# Reshaping a minibinder against a GNAT acetyltransferase

The starting design was a minibinder of 69 residues, with three helices and a trailing loop, set against a GNAT family acetyltransferase from Verrucomicrobiota. Every structure and binding outcome here was computed rather than measured.

The target sequence: MCACSQSSILFETDRLVVRSITQDDVDSIYAVYSAPKAMRWVGDGQPIKYNDCIKWVEVTANNYASRGYGLSALQLSDTGEIIGFCGLVHPNGQHEPEIKYALLERYWGKGYASECVKGMIQYGHKQYGMDSIIATVAAENAASQKVLAKCDMRHRETITEDDNSSTLVFAWSPKTIETSAQCH

The starting binder: QIDFDDDLSDDEYDFLAFAAFRLVMGDFFDEVLRRVKEKMPGRDDDDIEKILLRLYRRYRRFVNHAVPR

Computed backbone of the complex, before any changes:
């Protein structure tokens, strides 16, 4: 593709093209992550700043250079519109990859979150041999917990945060589906 | 962002915010902290560490956002 030589496609789903991000994506990142409802699950933090999004793209480029993946843009296959972001990261050098995603509010409730998370898990497993992928989610965020469950992730542990809120850790592995069926 | 009460310049804040994003995205804490201390030799090391950890935890929660609702 011509003008997109700086980004690369990681994978596609039925409705999405998932590609690496560039500095051309900063406005879209800001739109997703500065929305008031996206801030609901952040404690006493300040809203993300536009300049933070510029730095985020720079750090993500380093991730792509060193490991081949990172925060990625979710584009509708039909229109090219960016609807959100999804990616695999390793906070503080964490060995287990951790999946992140966020969508613009107008795209919630349409199955896009499950679609991108399932795709990202399979991409990480098949392309990079990931045999364990985790996600973290606020205990109060029932919608996100349902997304993770639909992607065959299971609650593994609960972390009590400094502000006494609870963060649930969900985990995926290639054999989770087989073993969960055996319990009944 | 106003850094008046924290005594941080805008450039110092931006550098710390960048360091916090590096931690969220996969850099190791000890390596990031060492570089920050080298860049801010006039600052108290314990204060630098506390600010970096606060920013890291804040930004990790942003990046940990699942679909709200």
């Amino acid at each position: 593709m011509c003008a997109c030589s700086q980004s690369s496609i990681l994978f596609e789903t039925d409705r999405l093209v998932v590609r690496s991000i560039t500095q051309d994506d900063v406005d879209s990142i800001y739109a997703v992550y500065s929305a008031p409802k996206a801030m609901r699950w952040v404690g006493d933090g300040q809203p993300i700043k536009y300049n933070d999004c510029i730095k985020w793209v720079e750090v993500t480029a380093n991730n792509y250079a060193s490991r081949g993946y990172g925060l990625s843009a979710l584009q509708l296959s039909d229109t090219g519109e960016i609807i959100g972001f999804c990616g695999l990261v390793h906070p503080n050098g964490q060995h287990e990859p951790e999946i992140k995603y966020a969508l613009l509010e107008r795209y919630w409730g349409k199955g896009y979150a499950s679609e991108c998370v399932k795709g990202m898990i399979q991409y990480g497993h098949k392309q990079y041999g990931m045999d364990s992928i985790i996600a973290t989610v606020a205990a109060e965020n029932a919608a996100s917990q349902k997304v993770l469950a639909k992607c065959d992730m299971r609650h593994r542990e609960t972390i009590t945060e400094d502000d006494n809120s609870s963060t649930l850790v969900f985990a995926w592995s290639p054999k989770t589906i087989e073993t969960s069926a055996q319990c009944h | 962002q106003i850094d008046f009460d924290d005594d941080l310049s805008d450039d110092e804040y931006d550098f710390l915010a960048f360091a916090a994003f590096r931690l969220v995205m996969g850099d190791f804490f000890d390596e990031v902290l060492r570089r920050v201390k080298e860049k801010m030799p006039g600052r108290d090391d314990d204060d630098i560490e506390k600010i970096l950890l606060r920013l890291y935890r804040r930004y990790r929660r942003f990046v940990n956002h699942a679909v709200p609702r």

The binder's first helix laid Phe18, Phe21, Arg22 and Met25 along a target helix bearing Lys55, Trp56 and Val59. From its third helix, Arg57 and Arg60 formed salt bridges with target Asp162 and Glu98, respectively. Its tail ran past target Trp41, Val42, Lys100 and Trp108. Each round made substitutions in the incumbent, the best design up to that point.

## Round 1: F18M/M25L

In the binder's first helix, Phe18 rested against target Lys55, and Met25 against target Trp56 and Val89. With methionine and leucine in their places, the modelled interaction was about the same, and the starting design stayed.

Met18 still met target Lys55, while Leu25 touched target Trp56 and Val59 and hydrogen bonded through its backbone to Asn63. These hydrophobic side chains apparently stood in adequately for the originals.

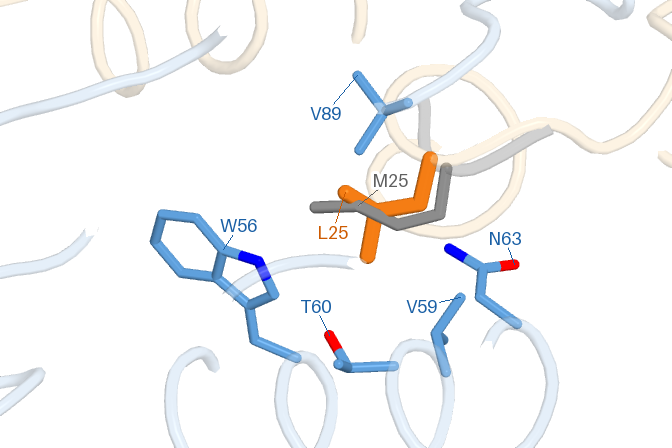
M25L, with the old side chain in gray, the new one in orange, and target Trp56, Val59, Thr60, Asn63 and Val89 in blue. In every panel, a dashed line is a polar contact in that particular model; the text follows the consensus of the predictions, so the two can differ.

## Round 2: R60F/V67W/P68I

Binder Arg60 hydrogen bonded to target Gln94 and paired with Glu98. In the tail, Val67 touched target Trp108, and Pro68 had no regular partner. The three substitutions were computed to be unfavorable.

The variant could not be placed reliably, so its contacts were unknown. Losing the arginine's polar links was a plausible cause, though the tail changes could also have mattered.

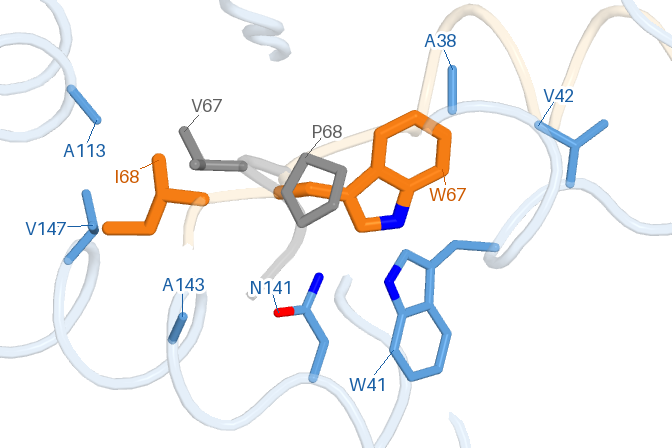
V67W/P68I, shown with target Ala38, Trp41, Val42, Asn141 and Ala143.

## Round 3: R58K/P68M

Arg58, in the binder's third helix, only grazed target Asp44, and Pro68 in the tail made no lasting contact. Replacing them left the modelled interaction essentially unchanged, and neither substitution was kept.

Lys58 found no consistent partner, and Met68 just brushed target Trp108 and Asn141. Both seemed too loosely engaged to contribute much.

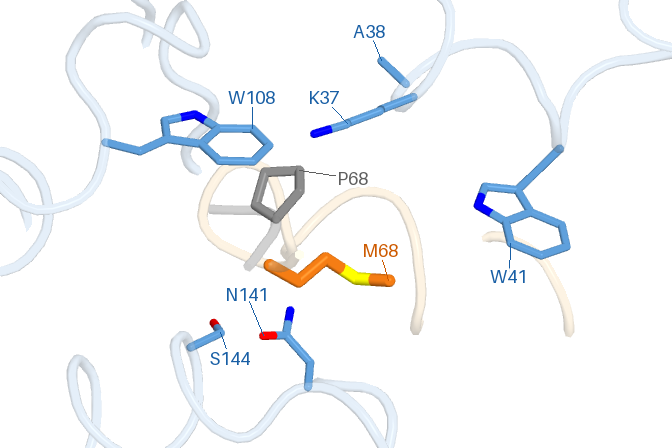
P68M, shown with target Trp41, Trp108, Asn141 and Ser144.

## Round 4: Y13L

Tyr13, in the binder's first helix, had no stable contact with the target. With leucine there, the modelled interaction held roughly level, and the starting design remained the incumbent.

Leu13 was equally unengaged, which probably explained the result. Links appeared elsewhere, including a salt bridge from binder Arg58 to target Asp44, without a clear net benefit.

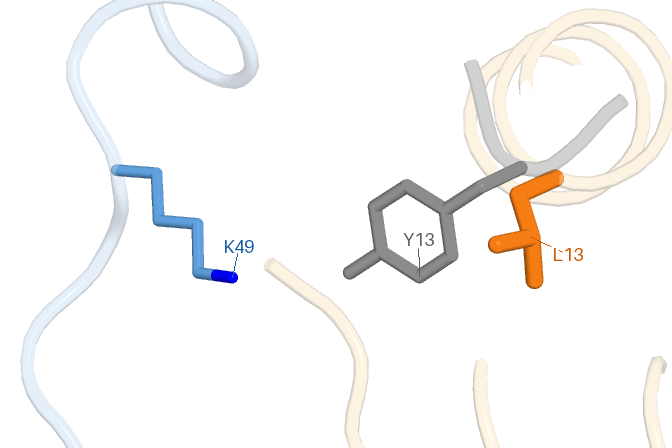
Y13L, shown with target Lys49.

## Round 5: A17R

One helical turn along, binder Ala17 also lacked a regular partner. When it became arginine, the modelled interaction got much stronger, and this variant became the incumbent.

Arg17 formed a salt bridge with Asp44 in a target loop, despite lying near the positive target Lys49. Binder Arg58 gained a hydrogen bond to the backbone of target Gly43. The lone substitution earned the credit, most likely because a long, positive side chain could reach an acid that alanine could not.

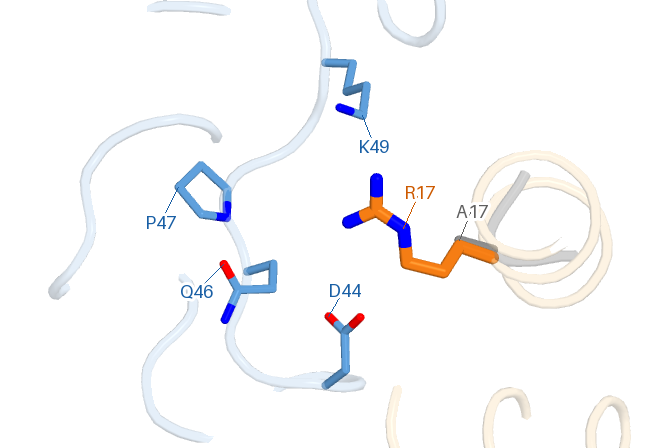
A17R, with the old binder laid onto the new pose, beside target Asp44, Gln46, Pro47 and Lys49.

## Round 6: I2R/R17E/L23A

Binder Ile2 made no lasting contact, Arg17 paired with target Asp44, and Leu23 shared a backbone hydrogen bond with target Asn92. Changing all three was computed to be strongly unfavorable.

Arg2 found no partner and Ala23 kept the backbone bond, but Glu17 put a negative charge beside target Asp44. Turning attraction into repulsion was the likeliest cause, although this round did not isolate it.

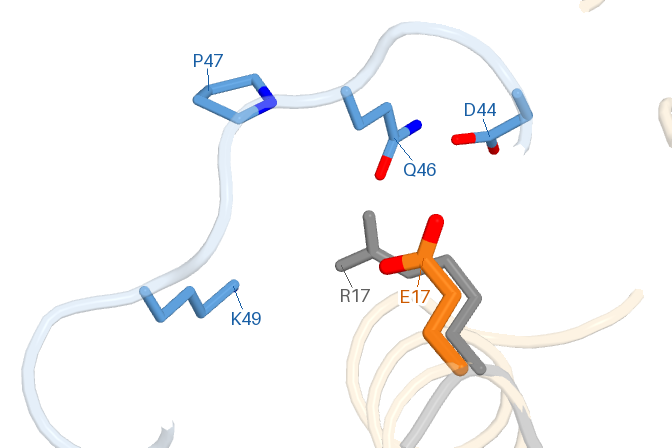
R17E, shown with target Asp44, Gln46, Pro47 and Lys49.

## Round 7: F18L/F21L/N64L

In the incumbent, Phe18 lay across target Asp52, Lys55, Trp56 and Val59, and binder Phe21 met Trp56 too. The tail's Asn64 touched target Ala38 and Ala102, with backbone hydrogen bonds to Tyr101 and Ser144. Leucine at all three positions made the modelled interaction weaker.

Leu18 retained only target Asp52 and Lys55, though Leu21 kept Trp56 and added Ile48 and Asp52. Binder Leu64 moved toward target Tyr33 and Lys100 and lost the Ser144 bond. Either the missing aromatic rings or the altered tail could have been responsible.

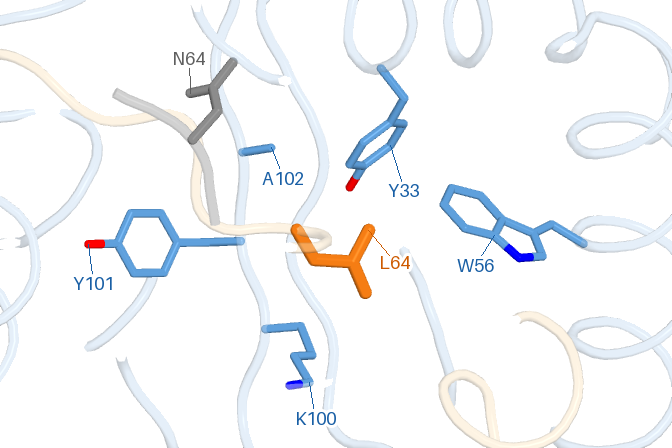
N64L, with the old binder laid onto the new pose, among target Tyr33, Lys100, Tyr101 and Ala102.

## Round 8: Y59Q/N64A

Tyr59, in the binder's third helix, leaned on target Val42 and Gly43, while Asn64 held its place by target Ala38, Tyr101, Ala102 and Ser144. This pair of substitutions was computed to be unfavorable.

Gln59 scarcely reached target Gly43, and Ala64 touched target Tyr101 without the earlier hydrogen bonds. Both smaller residues gave up contacts, so both may have contributed.

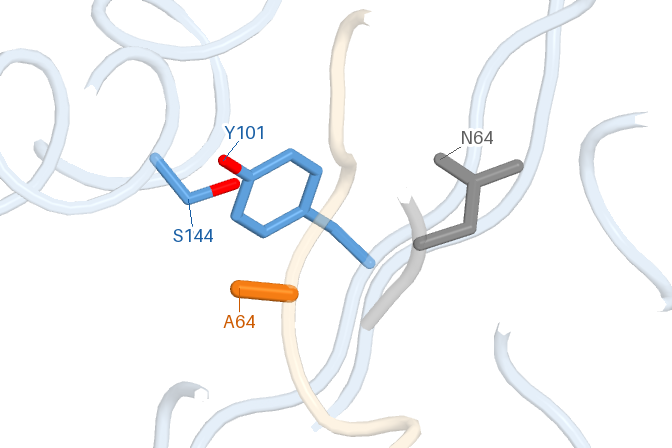
N64A, with the old binder laid onto the new pose, beside target Tyr101 and Ser144.

## Round 9: D14S/R54N/N64H

Binder Asp14, in the first helix, formed a salt bridge with target Lys49, and Arg54, in the third, formed one with target Asp162. They were replaced along with Asn64, the tail residue bonded to target Tyr101 and Ser144. The modelled interaction got stronger, and all three substitutions joined A17R.

Ser14 hydrogen bonded to target Asp52, while Asn54 had no regular partner. His64 made backbone bonds with Tyr101 and Leu103 of a target strand and touched Ala38, Ala102 and Trp108. That extended pairing may have helped outweigh the lost salt bridges, but no substitution was tested alone.

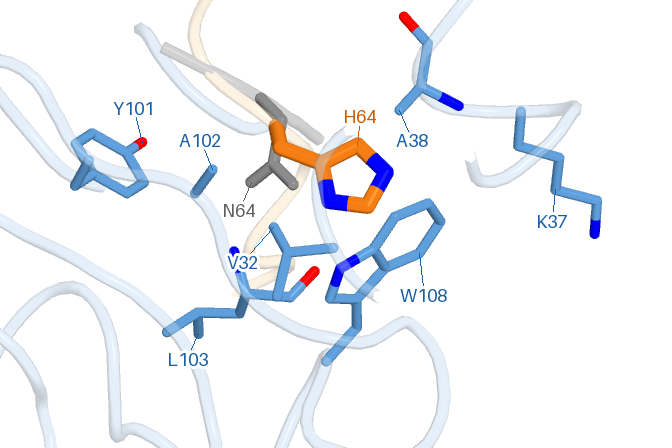
N64H, shown with target Ala38, Tyr101, Ala102, Leu103 and Trp108.

## Round 10: F18Q/R61Q/A66E

Binder Phe18 covered target Lys55, Trp56 and Val59. Arg61, in the third helix, stretched over target Thr136, Val137 and Ala138 and hydrogen bonded to Ser165 and Thr167. The tail's Ala66 grazed target Trp108 and Ala143. Substituting all three weakened the modelled interaction.

Gln18 kept only target Lys55, and Gln61 only target Ala138 and Thr167. Glu66 gained contacts with target Tyr101, Gly109, Ala113 and Val147, but binder His64 lost its bond to Leu103. The gains apparently failed to repay those losses.

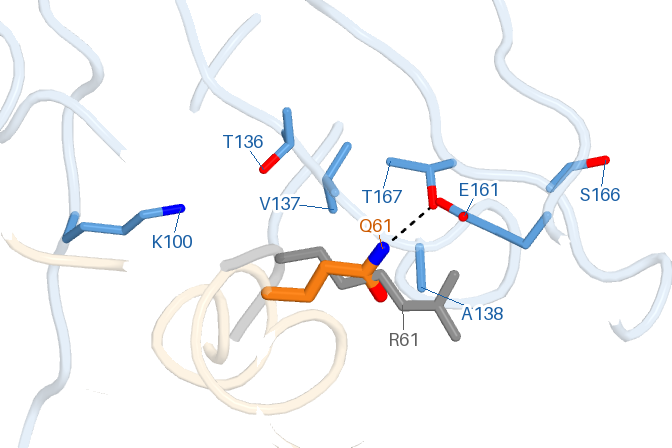
R61Q, shown with target Thr136, Val137, Ala138 and Thr167.

## Round 11: F4W/H65G

Phe4, in the binder's opening loop, had no stable contact, while His65 in the tail lay against target Trp108 and bonded to it through the backbone. The substitutions were computed to be favorable, and both entered the incumbent.

Trp4 reached target Asp44. Gly65 lightly touched several target residues, including Tyr101, Leu103 and Trp108, and binder Val63 and Val67 gained contacts with target Val137 and Trp108, respectively. The larger ring may have added useful surface, or glycine may have let the tail settle.

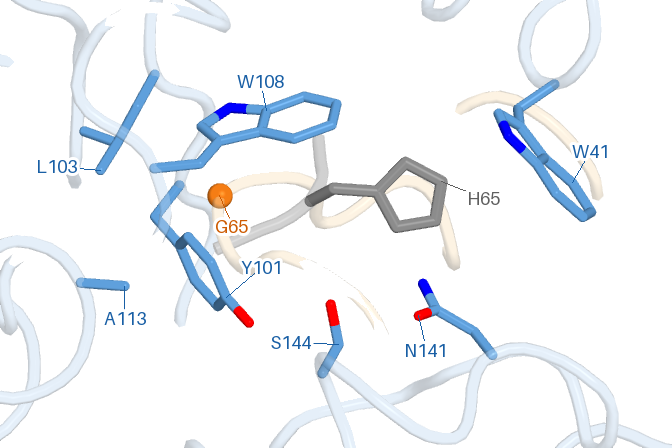
H65G, shown with target Tyr101, Leu103, Trp108, Ala113 and Ser144.

## Round 12: R58E/F62Q/A66I

Binder Arg58 touched target Val42 and bonded to the Gly43 backbone. In the tail, Phe62 nestled among target Tyr33, Ala38, Trp41, Val42 and Ala102, and Ala66 met target Ala143. With these replaced, the modelled interaction got weaker.

Glu58 paired with target Arg40 but approached the negative Asp163. Gln62 shifted to target Met39 and Arg40, and Ile66 to target Trp108. Charge repulsion and the vacated hydrophobic pocket were both plausible costs.

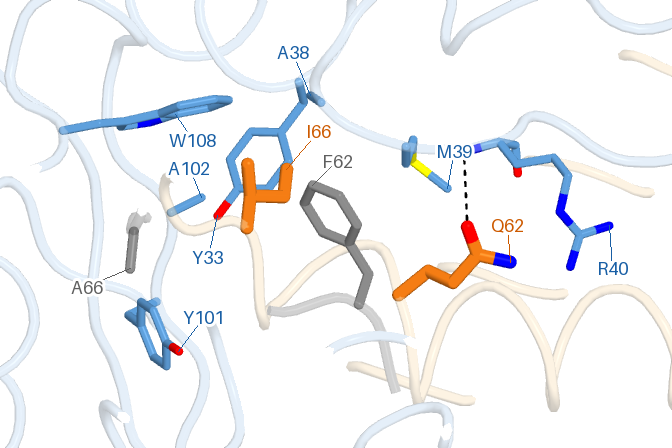
F62Q/A66I, shown with target Tyr33, Met39, Arg40 and Trp108.

## Round 13: F62N

Here binder Phe62, seated in the pocket around target Tyr33 and Trp41, was changed alone. Asparagine was computed to be unfavorable.

Asn62 touched target Trp41 and hydrogen bonded to its backbone but left the rest of the pocket, and binder His64 lost target Leu103 and Trp108. As the glutamine variant had suggested, a polar amide seemed a poor replacement for a ring in these nonpolar surroundings.

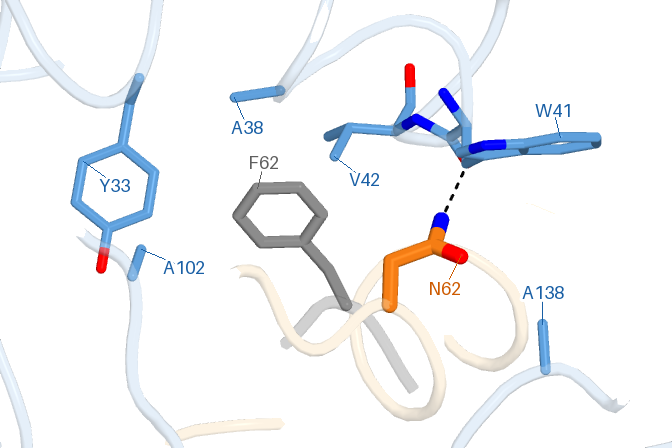
F62N, shown with target Tyr33, Ala38, Trp41, Val42 and Ala102.

## Round 14: D27L

Asp27, in the loop after the binder's first helix, only skimmed target Asn92 and Gly93. Leucine there made the modelled interaction much weaker.

Leu27 brushed the same residues and target Val59, so its own contacts did not explain the drop. Binder Ser14, Phe21 and Met25 lost links to target Asp52, Val59 and Arg67, respectively, hinting that the aspartate had helped position the helix.

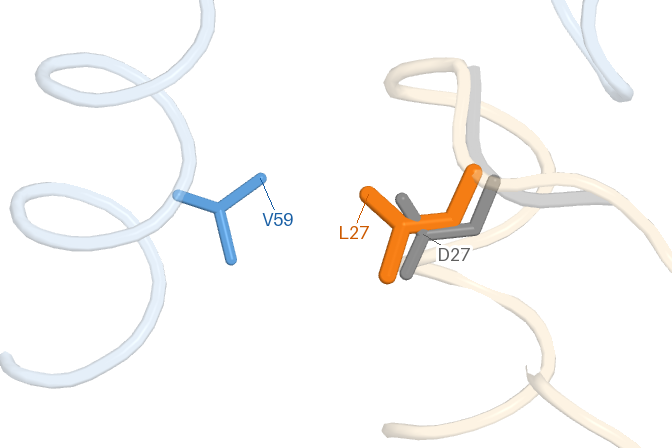
D27L, shown with target Val59.

## Round 15: L23I/R58F

Binder Leu23 shared its backbone bond with target Asn92, and Arg58 lay against target Val42 and Gly43. After both were replaced, the modelled interaction hardly moved, and the incumbent stood.

Ile23 preserved the bond and nestled against target Asn92. Phe58 found target Trp41, while binder Phe62 lost touch with that ring, so gains and losses may have cancelled.

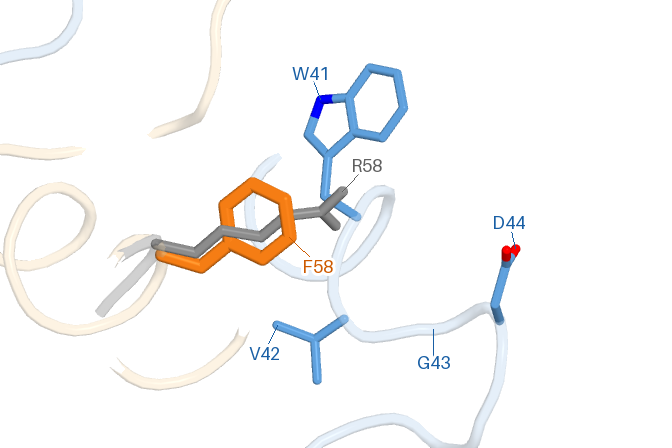
R58F, shown with target Trp41, Val42, Gly43 and Asp44.

## Round 16: F21Q/P68L

Phe21, in the binder's first helix, pressed against target Trp56 and Val59, and the tail's Pro68 rested on target Ala143. The two substitutions were computed to be highly unfavorable.

Gln21 still touched target Trp56 and hydrogen bonded to it but lost Val59, as did binder Phe18. Leu68 had no regular partner. A polar group on this hydrophobic patch was a likely cost, though losing the proline could have added to it.

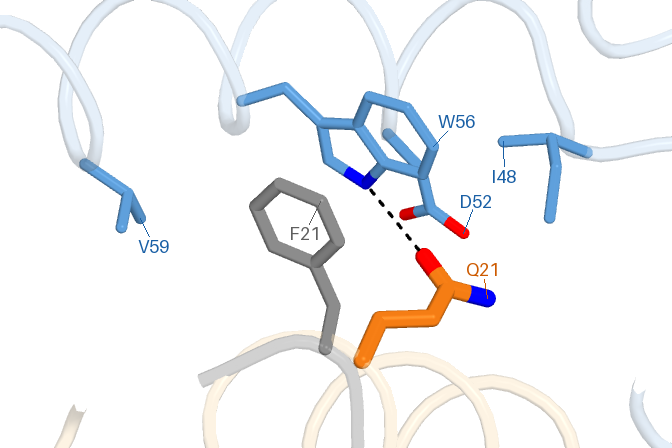
F21Q, shown with target Ile48, Asp52, Trp56 and Val59.

## The final design: F4W/D14S/A17R/R54N/N64H/H65G

The best design was the incumbent from round 11, whose modelled interaction was much stronger than that of the start and whose interface was predicted with confidence.

Its sequence: QIDWDDDLSDDEYSFLRFAAFRLVMGDFFDEVLRRVKEKMPGRDDDDIEKILLNLYRRYRRFVHGAVPR

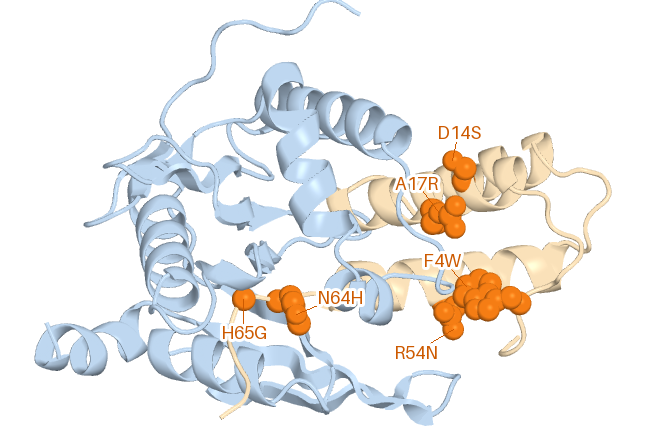
The whole final complex, with the target in pale blue, the binder in pale orange and the side chains that differ from the start as orange spheres.

So what did this target want? On the binder's first helix, the predictions favored a long, positive side chain at position 17, facing target Asp44, and hydrophobic residues at 18, 21 and 25, along the target helix carrying Trp56 and Val59. On the third helix, they favored keeping Arg60 by target Glu98 and Arg61 by target Thr136 and Thr167, although neither was changed alone.

In the tail, they favored phenylalanine at 62 for the hydrophobic pocket. Histidine at 64, its backbone paired with the target strand, and glycine at 65 also belonged to favorable combinations, as did Trp4, Ser14 and Asn54 elsewhere in the binder.

The predictions argued most directly against asparagine at binder position 62 and leucine in place of Asp27, despite that residue's faint contacts. From combined substitutions, they also cautioned against an acid at 17 or 58, glutamine at 18 or 21, and leucine or alanine at 64.